# Side-chain substitutions in a minibinder against a DUF58 protein

Our target was a DUF58 domain-containing protein from Arcobacteraceae.

Target sequence: MYDKAKEIIIKAKTNIFNSNLGGQLTSLKGEGLDFKEIKEYSYGDNIKNINWKATAKSNSLKVNVFDESRQLNIIVAFLINGSLEFGSVNMKQDIAAEIIALLGFSSIYNHDLLFPIFFSNKSEIFYEPTYDETIIYKLIQDALEIKCIKKEVNYKNFCDYVNNTMKQRSVIFVVGDFYGDVDLSQIAYKNDVYALIVRDRLEEYPLLNGEFELVNAINLKSSEFNITKDVAKKYKELLDLQDEQLEEHFLKHRIKHGKIYTDDDIFLRLSQIIKG

Starting minibinder: EKLRISFLFNERELNLVELFLNIAKQFMKRFGEEPDDEEAEEFYDMAAIIVVQGKQLRAKKKKKK

Predicted starting complex, target first:
Amino acid sequence: MYDKAKEIIIKAKTNIFNSNLGGQLTSLKGEGLDFKEIKEYSYGDNIKNINWKATAKSNSLKVNVFDESRQLNIIVAFLINGSLEFGSVNMKQDIAAEIIALLGFSSIYNHDLLFPIFFSNKSEIFYEPTYDETIIYKLIQDALEIKCIKKEVNYKNFCDYVNNTMKQRSVIFVVGDFYGDVDLSQIAYKNDVYALIVRDRLEEYPLLNGEFELVNAINLKSSEFNITKDVAKKYKELLDLQDEQLEEHFLKHRIKHGKIYTDDDIFLRLSQIIKG
Amino acid sequence: EKLRISFLFNERELNLVELFLNIAKQFMKRFGEEPDDEEAEEFYDMAAIIVVQGKQLRAKKKKKK
């Protein structure tokens, strides 16, 4: 657990320093500086900011004043349910922790306010909004260690929690499996929401069908299991229908989204989803 | 052609099997369907195989290291 957290931290920091993920979060702020006001020219003001139109009207030298840069409120929400403890080659929970690390470090290195949320049907771990990098080490350890089994996401409670704890417009990254009755409309109407869908290919497309015998290795009792092509096909059709409804919901509410599989290059895939 | 696979399920793995079974049932219910007993058993079997295959693939990865 500790060694895995350290590996995730090093990988995330290396990817951010060697790439432009921080620049991609900066692009969410929009281009250019926010205009603030026009004032009299003072010694040391940047000549490029002279407002020639206002200067001409006033017969005195005027400059535009800009805010340095807009800072964002970045919510990184980890939606916790039992499926996160599944994985084939890599665990879904480990992938979620890596996503959280990438978003956390990128937010802090862009000087944004980071608000982590770990949520099931209730807040699982409380975090204060922060500019402090040291919280990310705790976040990753908590993400890897939290027990997800028997937990379920309540999306209404999650949205209520977000709206009650962060009043200002925010960029919200929601990390989870998004099974069930997903409704993020309550946070999407005023916030920029990204849905990061963590899945394992095996949970979507079982590799085997036919008859199987599973034997309990301790008591040597066996159970016969049968996966027909019909059952596997029906499961895939139902999942596809659920994911179609999910897609419709996200498009209707302008929620950017994408799937991240446990065998993906996490940094590359996250970058693709953010860029759009 | 019967594949014989021996597995010891711990409590965590049994909970994952139940979870995937419940996900499948919720999909059906959401689209106006209800599984009969045979179909529910088949979904349980699928969930068990998914969990078993995941465990096998993780074990293979650890041995390569």
């Amino acid at each position: 657990m500790y060694d895995k957290a350290k590996e995730i931290i090093i990988k995330a920091k290396t990817n951010i320093f060697n790439s432009n993920l921080g620049g991609q979060l900066t692009s969410l702020k929009g281009e250019g500086l926010d205009f603030k006001e026009i004032k009299e020219y003072s010694y040391g003001d940047n000549i490029k900011n002279i407002n020639w139109k206002a200067t001409a009207k006033s017969n005195s030298l005027k400059v535009n004043v800009f805010d340095e840069s807009r800072q964002l409120n970045i919510i990184v929400a980890f939606l916790i349910n039992g499926s996160l403890e599944f994985g084939s080659v890599n665990m879904k929970q480990d992938i979620a922790a890596e996503i959280i690390a990438l978003l956390g470090f990128s937010s802090i290195y862009n000087h944004d306010l980071l608000f982590p949320i770990f949520f099931s049907n209730k807040s699982e771990i409380f975090y204060e909004p922060t500019y402090d990098e040291t919280i990310i080490y705790k976040l990753i350890q908590d993400a890897l260690e939290i027990k997800c089994i028997k937990k379920e996401v309540n999306y209404k409670n999650f949205c209520d929690y977000v709206n009650n704890t962060m009043k200002q417009r925010s960029v919200i990254f929601v990390v989870g499996d998004f099974y069930g009755d997903v409704d993020l409309s309550q946070i999407a109407y005023k916030n920029d929401v990204y849905a990061l869908i963590v899945r394992d290919r095996l949970e979507e497309y079982p590799l085997l069908n036919g008859e199987f015998e599973l034997v309990n290795a301790i008591n040597l009792k066996s159970s016969e299991f049968n996966i027909t092509k019909d059952v596997a096909k029906k499961y895939k059709e139902l999942l596809d229908l659920q994911d179609e409804q999910l897609e419709e919901h996200f498009l209707k509410h302008r929620i950017k989204h994408g799937k991240i599989y446990t065998d993906d290059d996490i940094f590359l895939r996250l970058s693709q989803i953010i860029k759009g | 052609e019967k594949l014989r696979i021996s597995f010891l399920f711990n409590e965590r793995e049994l909970n994952l099997v139940e979870l995937f079974l419940n996900i499948a049932k919720q999909f059906m219910k959401r689209f106006g369907e209800e599984p009969d007993d045979e179909e529910a058993e088949e979904f349980y079997d699928m969930a068990a195989i998914i969990v078993v295959q995941g465990k096998q693939l993780r074990a293979k990865k650890k041995k390569k290291k």

Every structure and binding outcome here was predicted from a model of the interface, not measured.

## 1. Lys2 to Val, Arg30 to Tyr

Benchmarked against the starting design, the mutant combining Lys2 to Val and Arg30 to Tyr ranked far lower for predicted binding. Lys2, in the opening loop, had paired with target Glu224. Arg30, in helix 1, had paired with target Asp181 and hydrogen-bonded to Gln245 and the Gly180 backbone. The mutant could not be placed reliably, and neither substitution could be singled out.

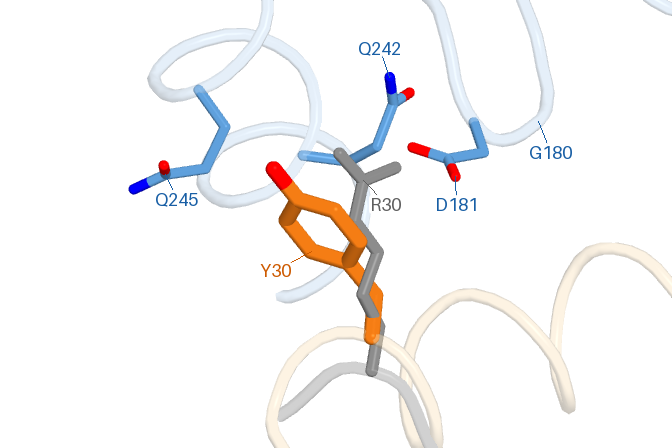
Arg30 to Tyr near target Gly180, Asp181 and Gln245, with the old side chain gray, the new orange and target residues blue. Throughout, dashed lines are the polar contacts of just the one model drawn; the description keeps to bonds found in a majority of the models.

## 2. Arg4 to Glu

With Arg4 to Glu, the binder's predicted hold tightened. This loop residue gave up a salt bridge to target Glu213 and found no steady partner. Elsewhere, binder Met46 gained contact with target Ala232, while binder Phe7 lost a backbone hydrogen bond. The contacts offered no clear explanation, but this mutant became the current lead.

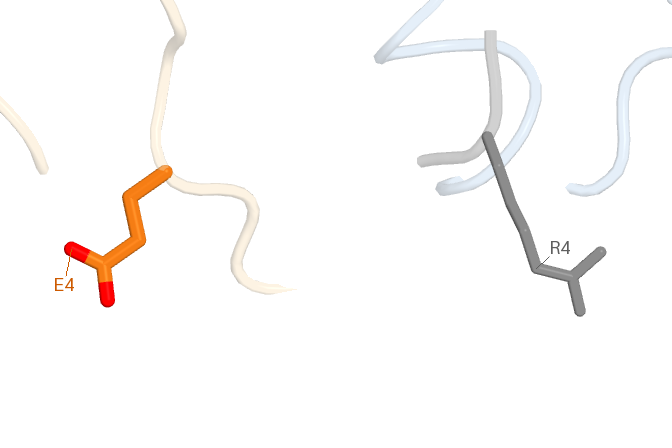
Arg4 to Glu, with the old binder laid onto the new pose and no target residue close enough to draw.

## 3. Asn15 to Met

Carrying Asn15 to Met, the binder was impaired in predicted binding relative to the current lead. This helix 1 position kept target Ile149 and added Lys150, so touching more of the target was no guarantee of improvement. We kept Asn15.

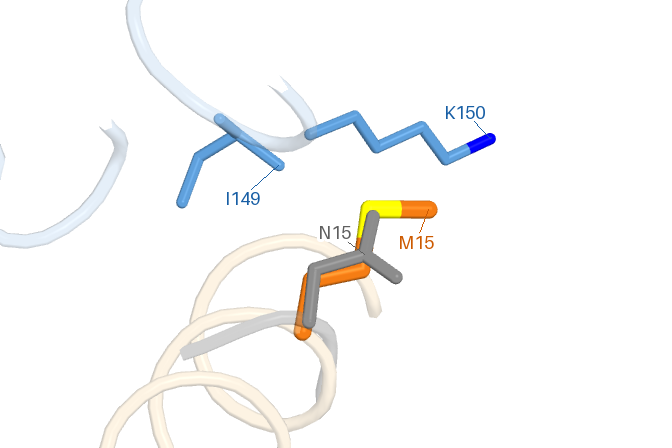
Asn15 to Met beside target Ile149 and Lys150.

## 4. Arg12 to Asp, Asp45 to Gln

For Arg12 to Asp with Asp45 to Gln, the direction of predicted binding was downward. In helix 1, Arg12 had formed a salt bridge and a hydrogen bond with target Glu85. Aspartate paired with target Lys147 instead, but sat near Glu85, where like charges probably repelled. In helix 2, Gln45 settled against target Phe225 and Ile227. Both substitutions were dropped.

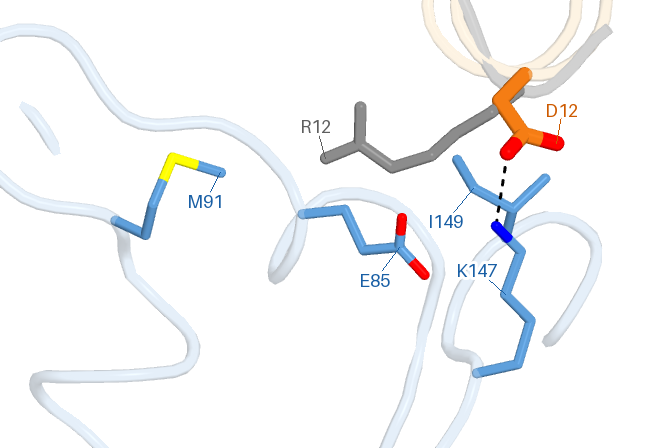
Arg12 to Asp among target Glu85, Lys147 and Ile149.

## 5. Phe31 to Glu

As for Phe31 to Glu, the binder was predicted to bind far worse. The ring, on helix 1, had covered target Leu238, Leu241, Gln242 and Gln245, whereas glutamate reached only Leu241. A charged group was presumably a poor cover for this partly greasy patch, and Phe31 stayed.

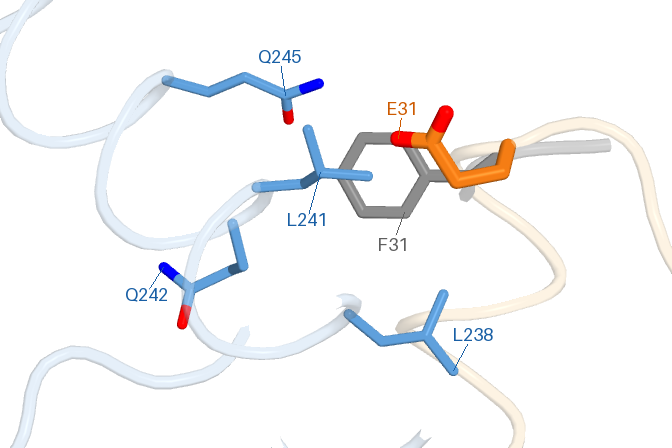
Phe31 to Glu facing target Leu238, Leu241, Gln242 and Gln245.

## 6. Phe9 to His, Glu42 to Gln

Against the current lead, Phe9 to His with Glu42 to Gln ranked lower for predicted binding. Loop residue 9, previously without a steady partner, met target Ala217, and residue 42 in helix 2 stayed on target Val231. Binder Gln53 lost target Leu207, but the cause of the decline was unclear. Neither substitution was kept.

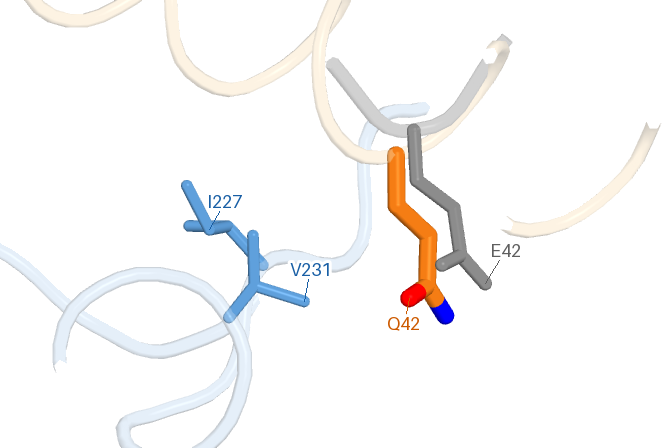
Glu42 to Gln near target Ile227 and Val231.

## 7. Asp36 to Thr, Ile50 to Met

With Asp36 to Thr and Ile50 to Met, the modelled grip tightened. Loop residue 36 had no steady contact either way. In helix 2, Met50 retained target Phe86, Glu203 and Pro206 and added Leu202. Its longer, flexible chain may have fitted this largely nonpolar surface better, though it was never tested alone. The double mutant became the current lead.

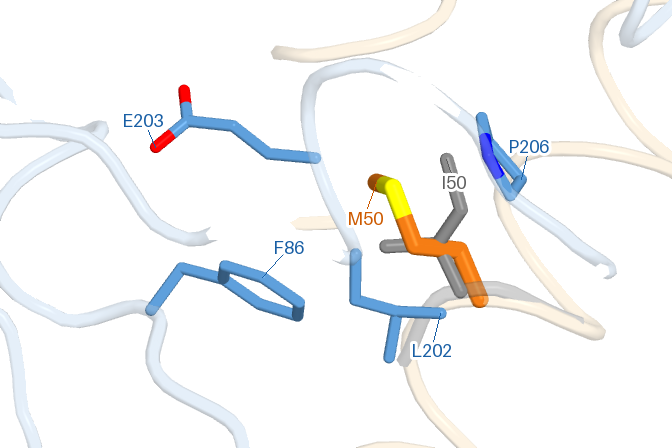
Ile50 to Met among target Phe86, Leu202, Glu203 and Pro206.

## 8. Asn15 to Gln, Phe20 to His

Carrying Asn15 to Gln and Phe20 to His, the binder was severely impaired in predicted binding. Residue 15 still touched target Ile149. In helix 1, Phe20 had rested on target Phe86 and Glu203; histidine kept Phe86 and hydrogen-bonded to Glu203. Its smaller, more polar ring may have packed less well, but either substitution could have contributed, and both were discarded.

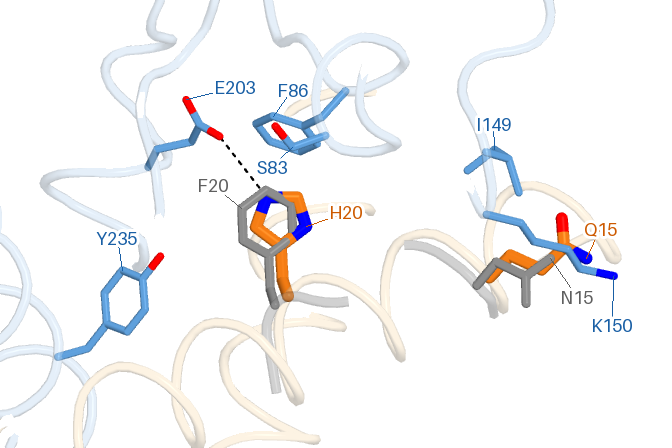
Phe20 to His and Asn15 to Gln near target Phe86, Glu203 and Ile149.

## 9. Gly54 to Thr

For Gly54 to Thr, predicted binding moved in no clear direction. Glycine in helix 2 had only grazed the target, while threonine lay against its Phe86, Gly87 and Ser88. There was apparently room for a side chain but little reward, and the current lead stood.

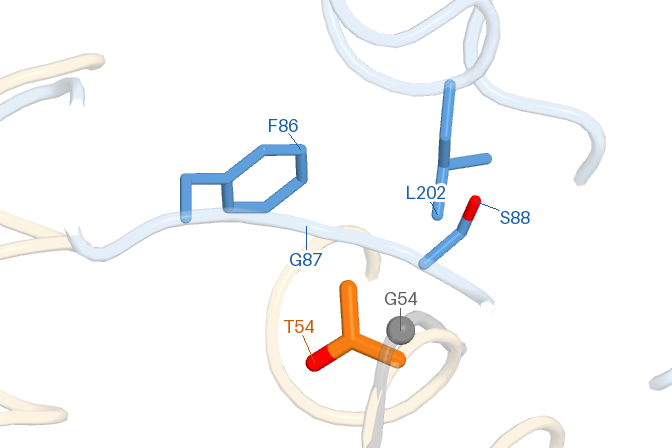
Gly54 to Thr beside target Phe86, Gly87 and Ser88.

## 10. Gln56 to Phe

As for Gln56 to Phe, the binder was expected to bind about as well as before. The ring turned a glancing contact from helix 2 into packing on target Leu214, Ala217 and Ile218. That chemically sensible match brought no evident benefit and was not adopted.

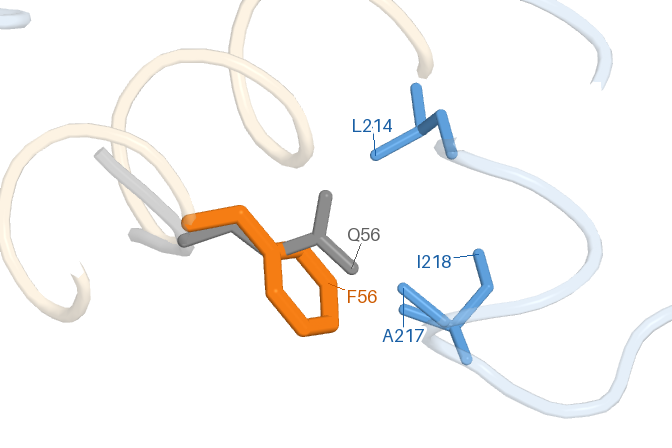
Gln56 to Phe against target Leu214, Ala217 and Ile218.

## 11. Val51 to Ile

Benchmarked against the current lead, Val51 to Ile ranked about equally for predicted binding. The extra carbon brought this helix 2 residue properly onto target Phe86, but binder Ile49 and Gln53 lost target Leu207 and Leu202, respectively. Gains and losses may have cancelled, and Val51 remained.

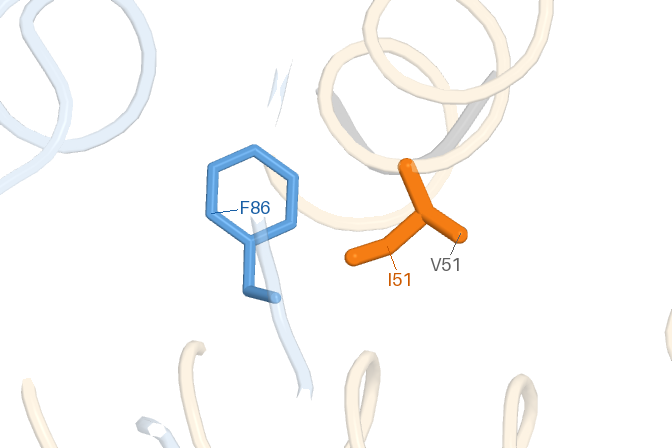
Val51 to Ile next to target Phe86.

## 12. Leu16 to Val, Gln56 to Thr

With Leu16 to Val and Gln56 to Thr, the computed hold loosened. In helix 1, the shorter valine kept target Glu85 and Phe86 but lost Ile149, and nearby binder Arg12 lost its hydrogen bond to the Glu85 backbone. Thr56 gave up an already marginal contact. Reduced reach at position 16 seemed the likelier cause, and neither substitution was retained.

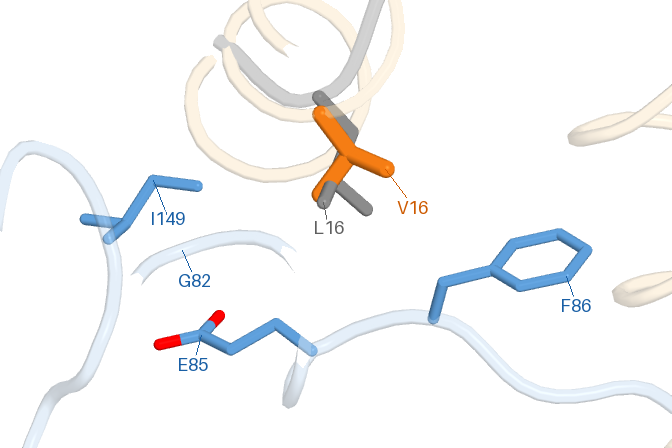
Leu16 to Val near target Glu85, Phe86 and Ile149.

## 13. Glu33 to Arg

Carrying Glu33 to Arg, the binder was greatly impaired in predicted binding. Glu33, in the loop between the helices, had formed a salt bridge with target Lys234. Reversing the charge plausibly introduced repulsion, although the mutant's position was too uncertain to confirm that. We kept Glu33.

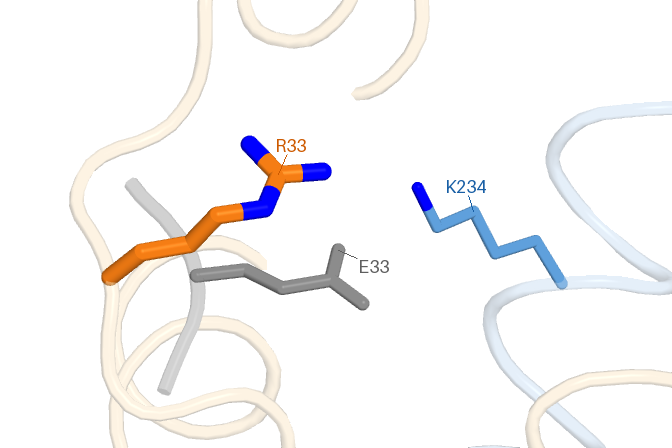
Glu33 to Arg near target Lys234, with the mutant laid onto the earlier design's pose.

## 14. Leu19 to Phe

For Leu19 to Phe, predicted binding went neither up nor down appreciably. The larger helix 1 residue added target Asn81 to Gly82 and Ser83, but the binder shifted and its Arg30 lost the salt bridge to target Asp181. The bulk seemed merely to trade contacts, so Leu19 stayed.

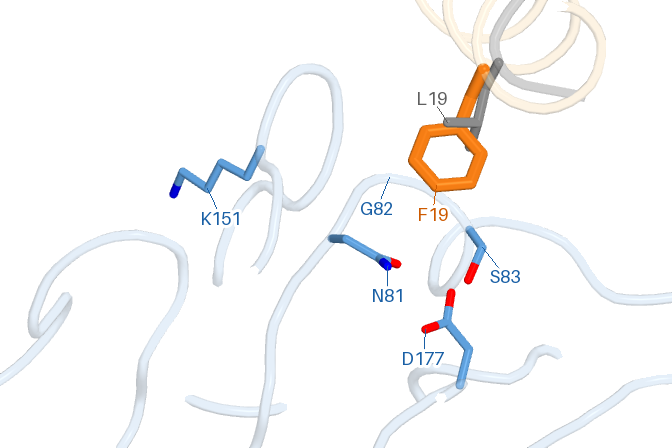
Leu19 to Phe beside target Asn81, Gly82 and Ser83.

## 15. Arg12 to Leu

As for Arg12 to Leu, the binder ended up with worse predicted binding. Leucine still touched target Glu85 and Ile149, but the salt bridge and hydrogen bond vanished and the binder shifted. Together with the aspartate mutant, this suggested that Glu85 favored a positive, hydrogen-donating partner. Arg12 was retained.

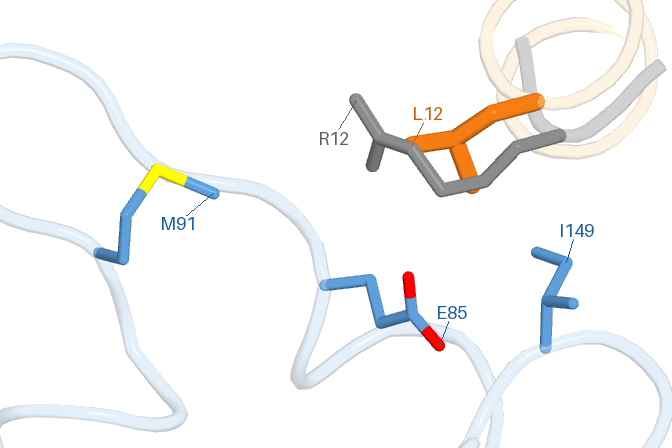
Arg12 to Leu near target Glu85 and Ile149.

## 16. Phe20 to Ser

Against the current lead, Phe20 to Ser ranked far lower for predicted binding, and no trustworthy placement emerged. Serine was probably too small to replace the ring lying on target Phe86 and Glu203. The current lead stood.

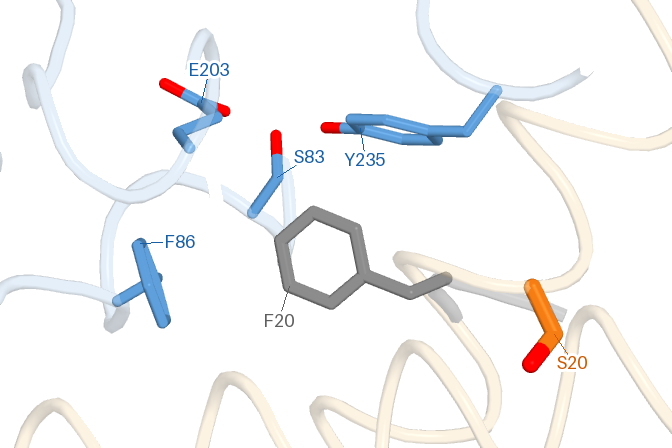
Phe20 to Ser near target Phe86 and Glu203.

## 17. Phe20 to Tyr, Phe27 to Leu

With Phe20 to Tyr and Phe27 to Leu, the predicted hold tightened. Tyr20 preserved packing on target Phe86 and Glu203 and added a hydrogen bond to Glu203. Histidine had made such a bond too, so keeping a full-sized ring may have mattered. Further along helix 1, Leu27 lost target Tyr179 but kept Tyr235, Leu238, Leu239 and Gln242, while neighboring binder Met28 gained target Lys234 and Leu238. The credit could not be divided, and both substitutions were kept.

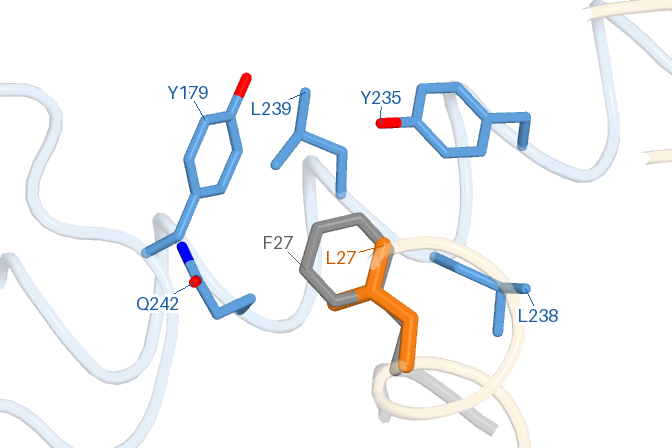
Phe27 to Leu among target Tyr179, Tyr235, Leu238, Leu239 and Gln242.

## What the predictions favored

That last mutant was the best overall, with a confidently modelled interface and far better predicted binding than the start. It carried Arg4 to Glu, Phe20 to Tyr, Phe27 to Leu, Asp36 to Thr and Ile50 to Met.

Final minibinder: EKLEISFLFNERELNLVELYLNIAKQLMKRFGEEPTDEEAEEFYDMAAIMVVQGKQLRAKKKKKK

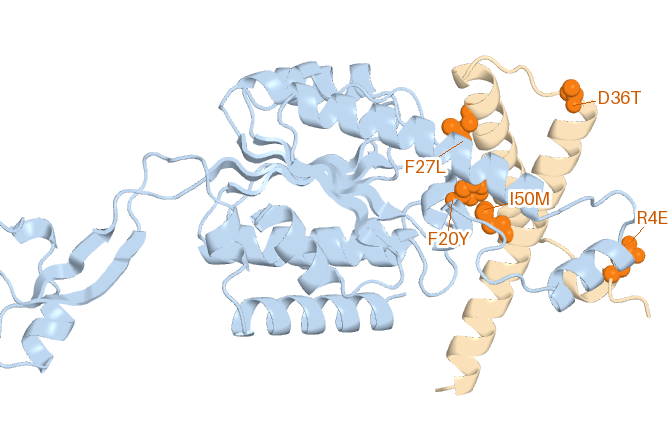
The whole final complex, with the target pale blue, the binder pale orange and side chains that differ from the start as orange spheres.

The predictions favored broad packing from both helices: a large aromatic at binder position 20 against target Phe86 and Glu203, and phenylalanine at 31 by target Leu241. The best design also placed leucines at 16 and 27, against target Ile149 and Tyr235, and methionine at 50 by target Leu202, though none was tested alone.

Among polar binder residues, they favored Arg12 by target Glu85, Glu33 over arginine near target Lys234 and, less certainly, Arg30, although the final model showed none of their earlier salt bridges. Extra bulk at 19, 51, 54 or 56 earned no predicted gain. The substitutions to avoid were those that shrank the ring at 20, put an acid at 31, removed the positive charge at 12, reversed the charge at 33 or lengthened residue 15.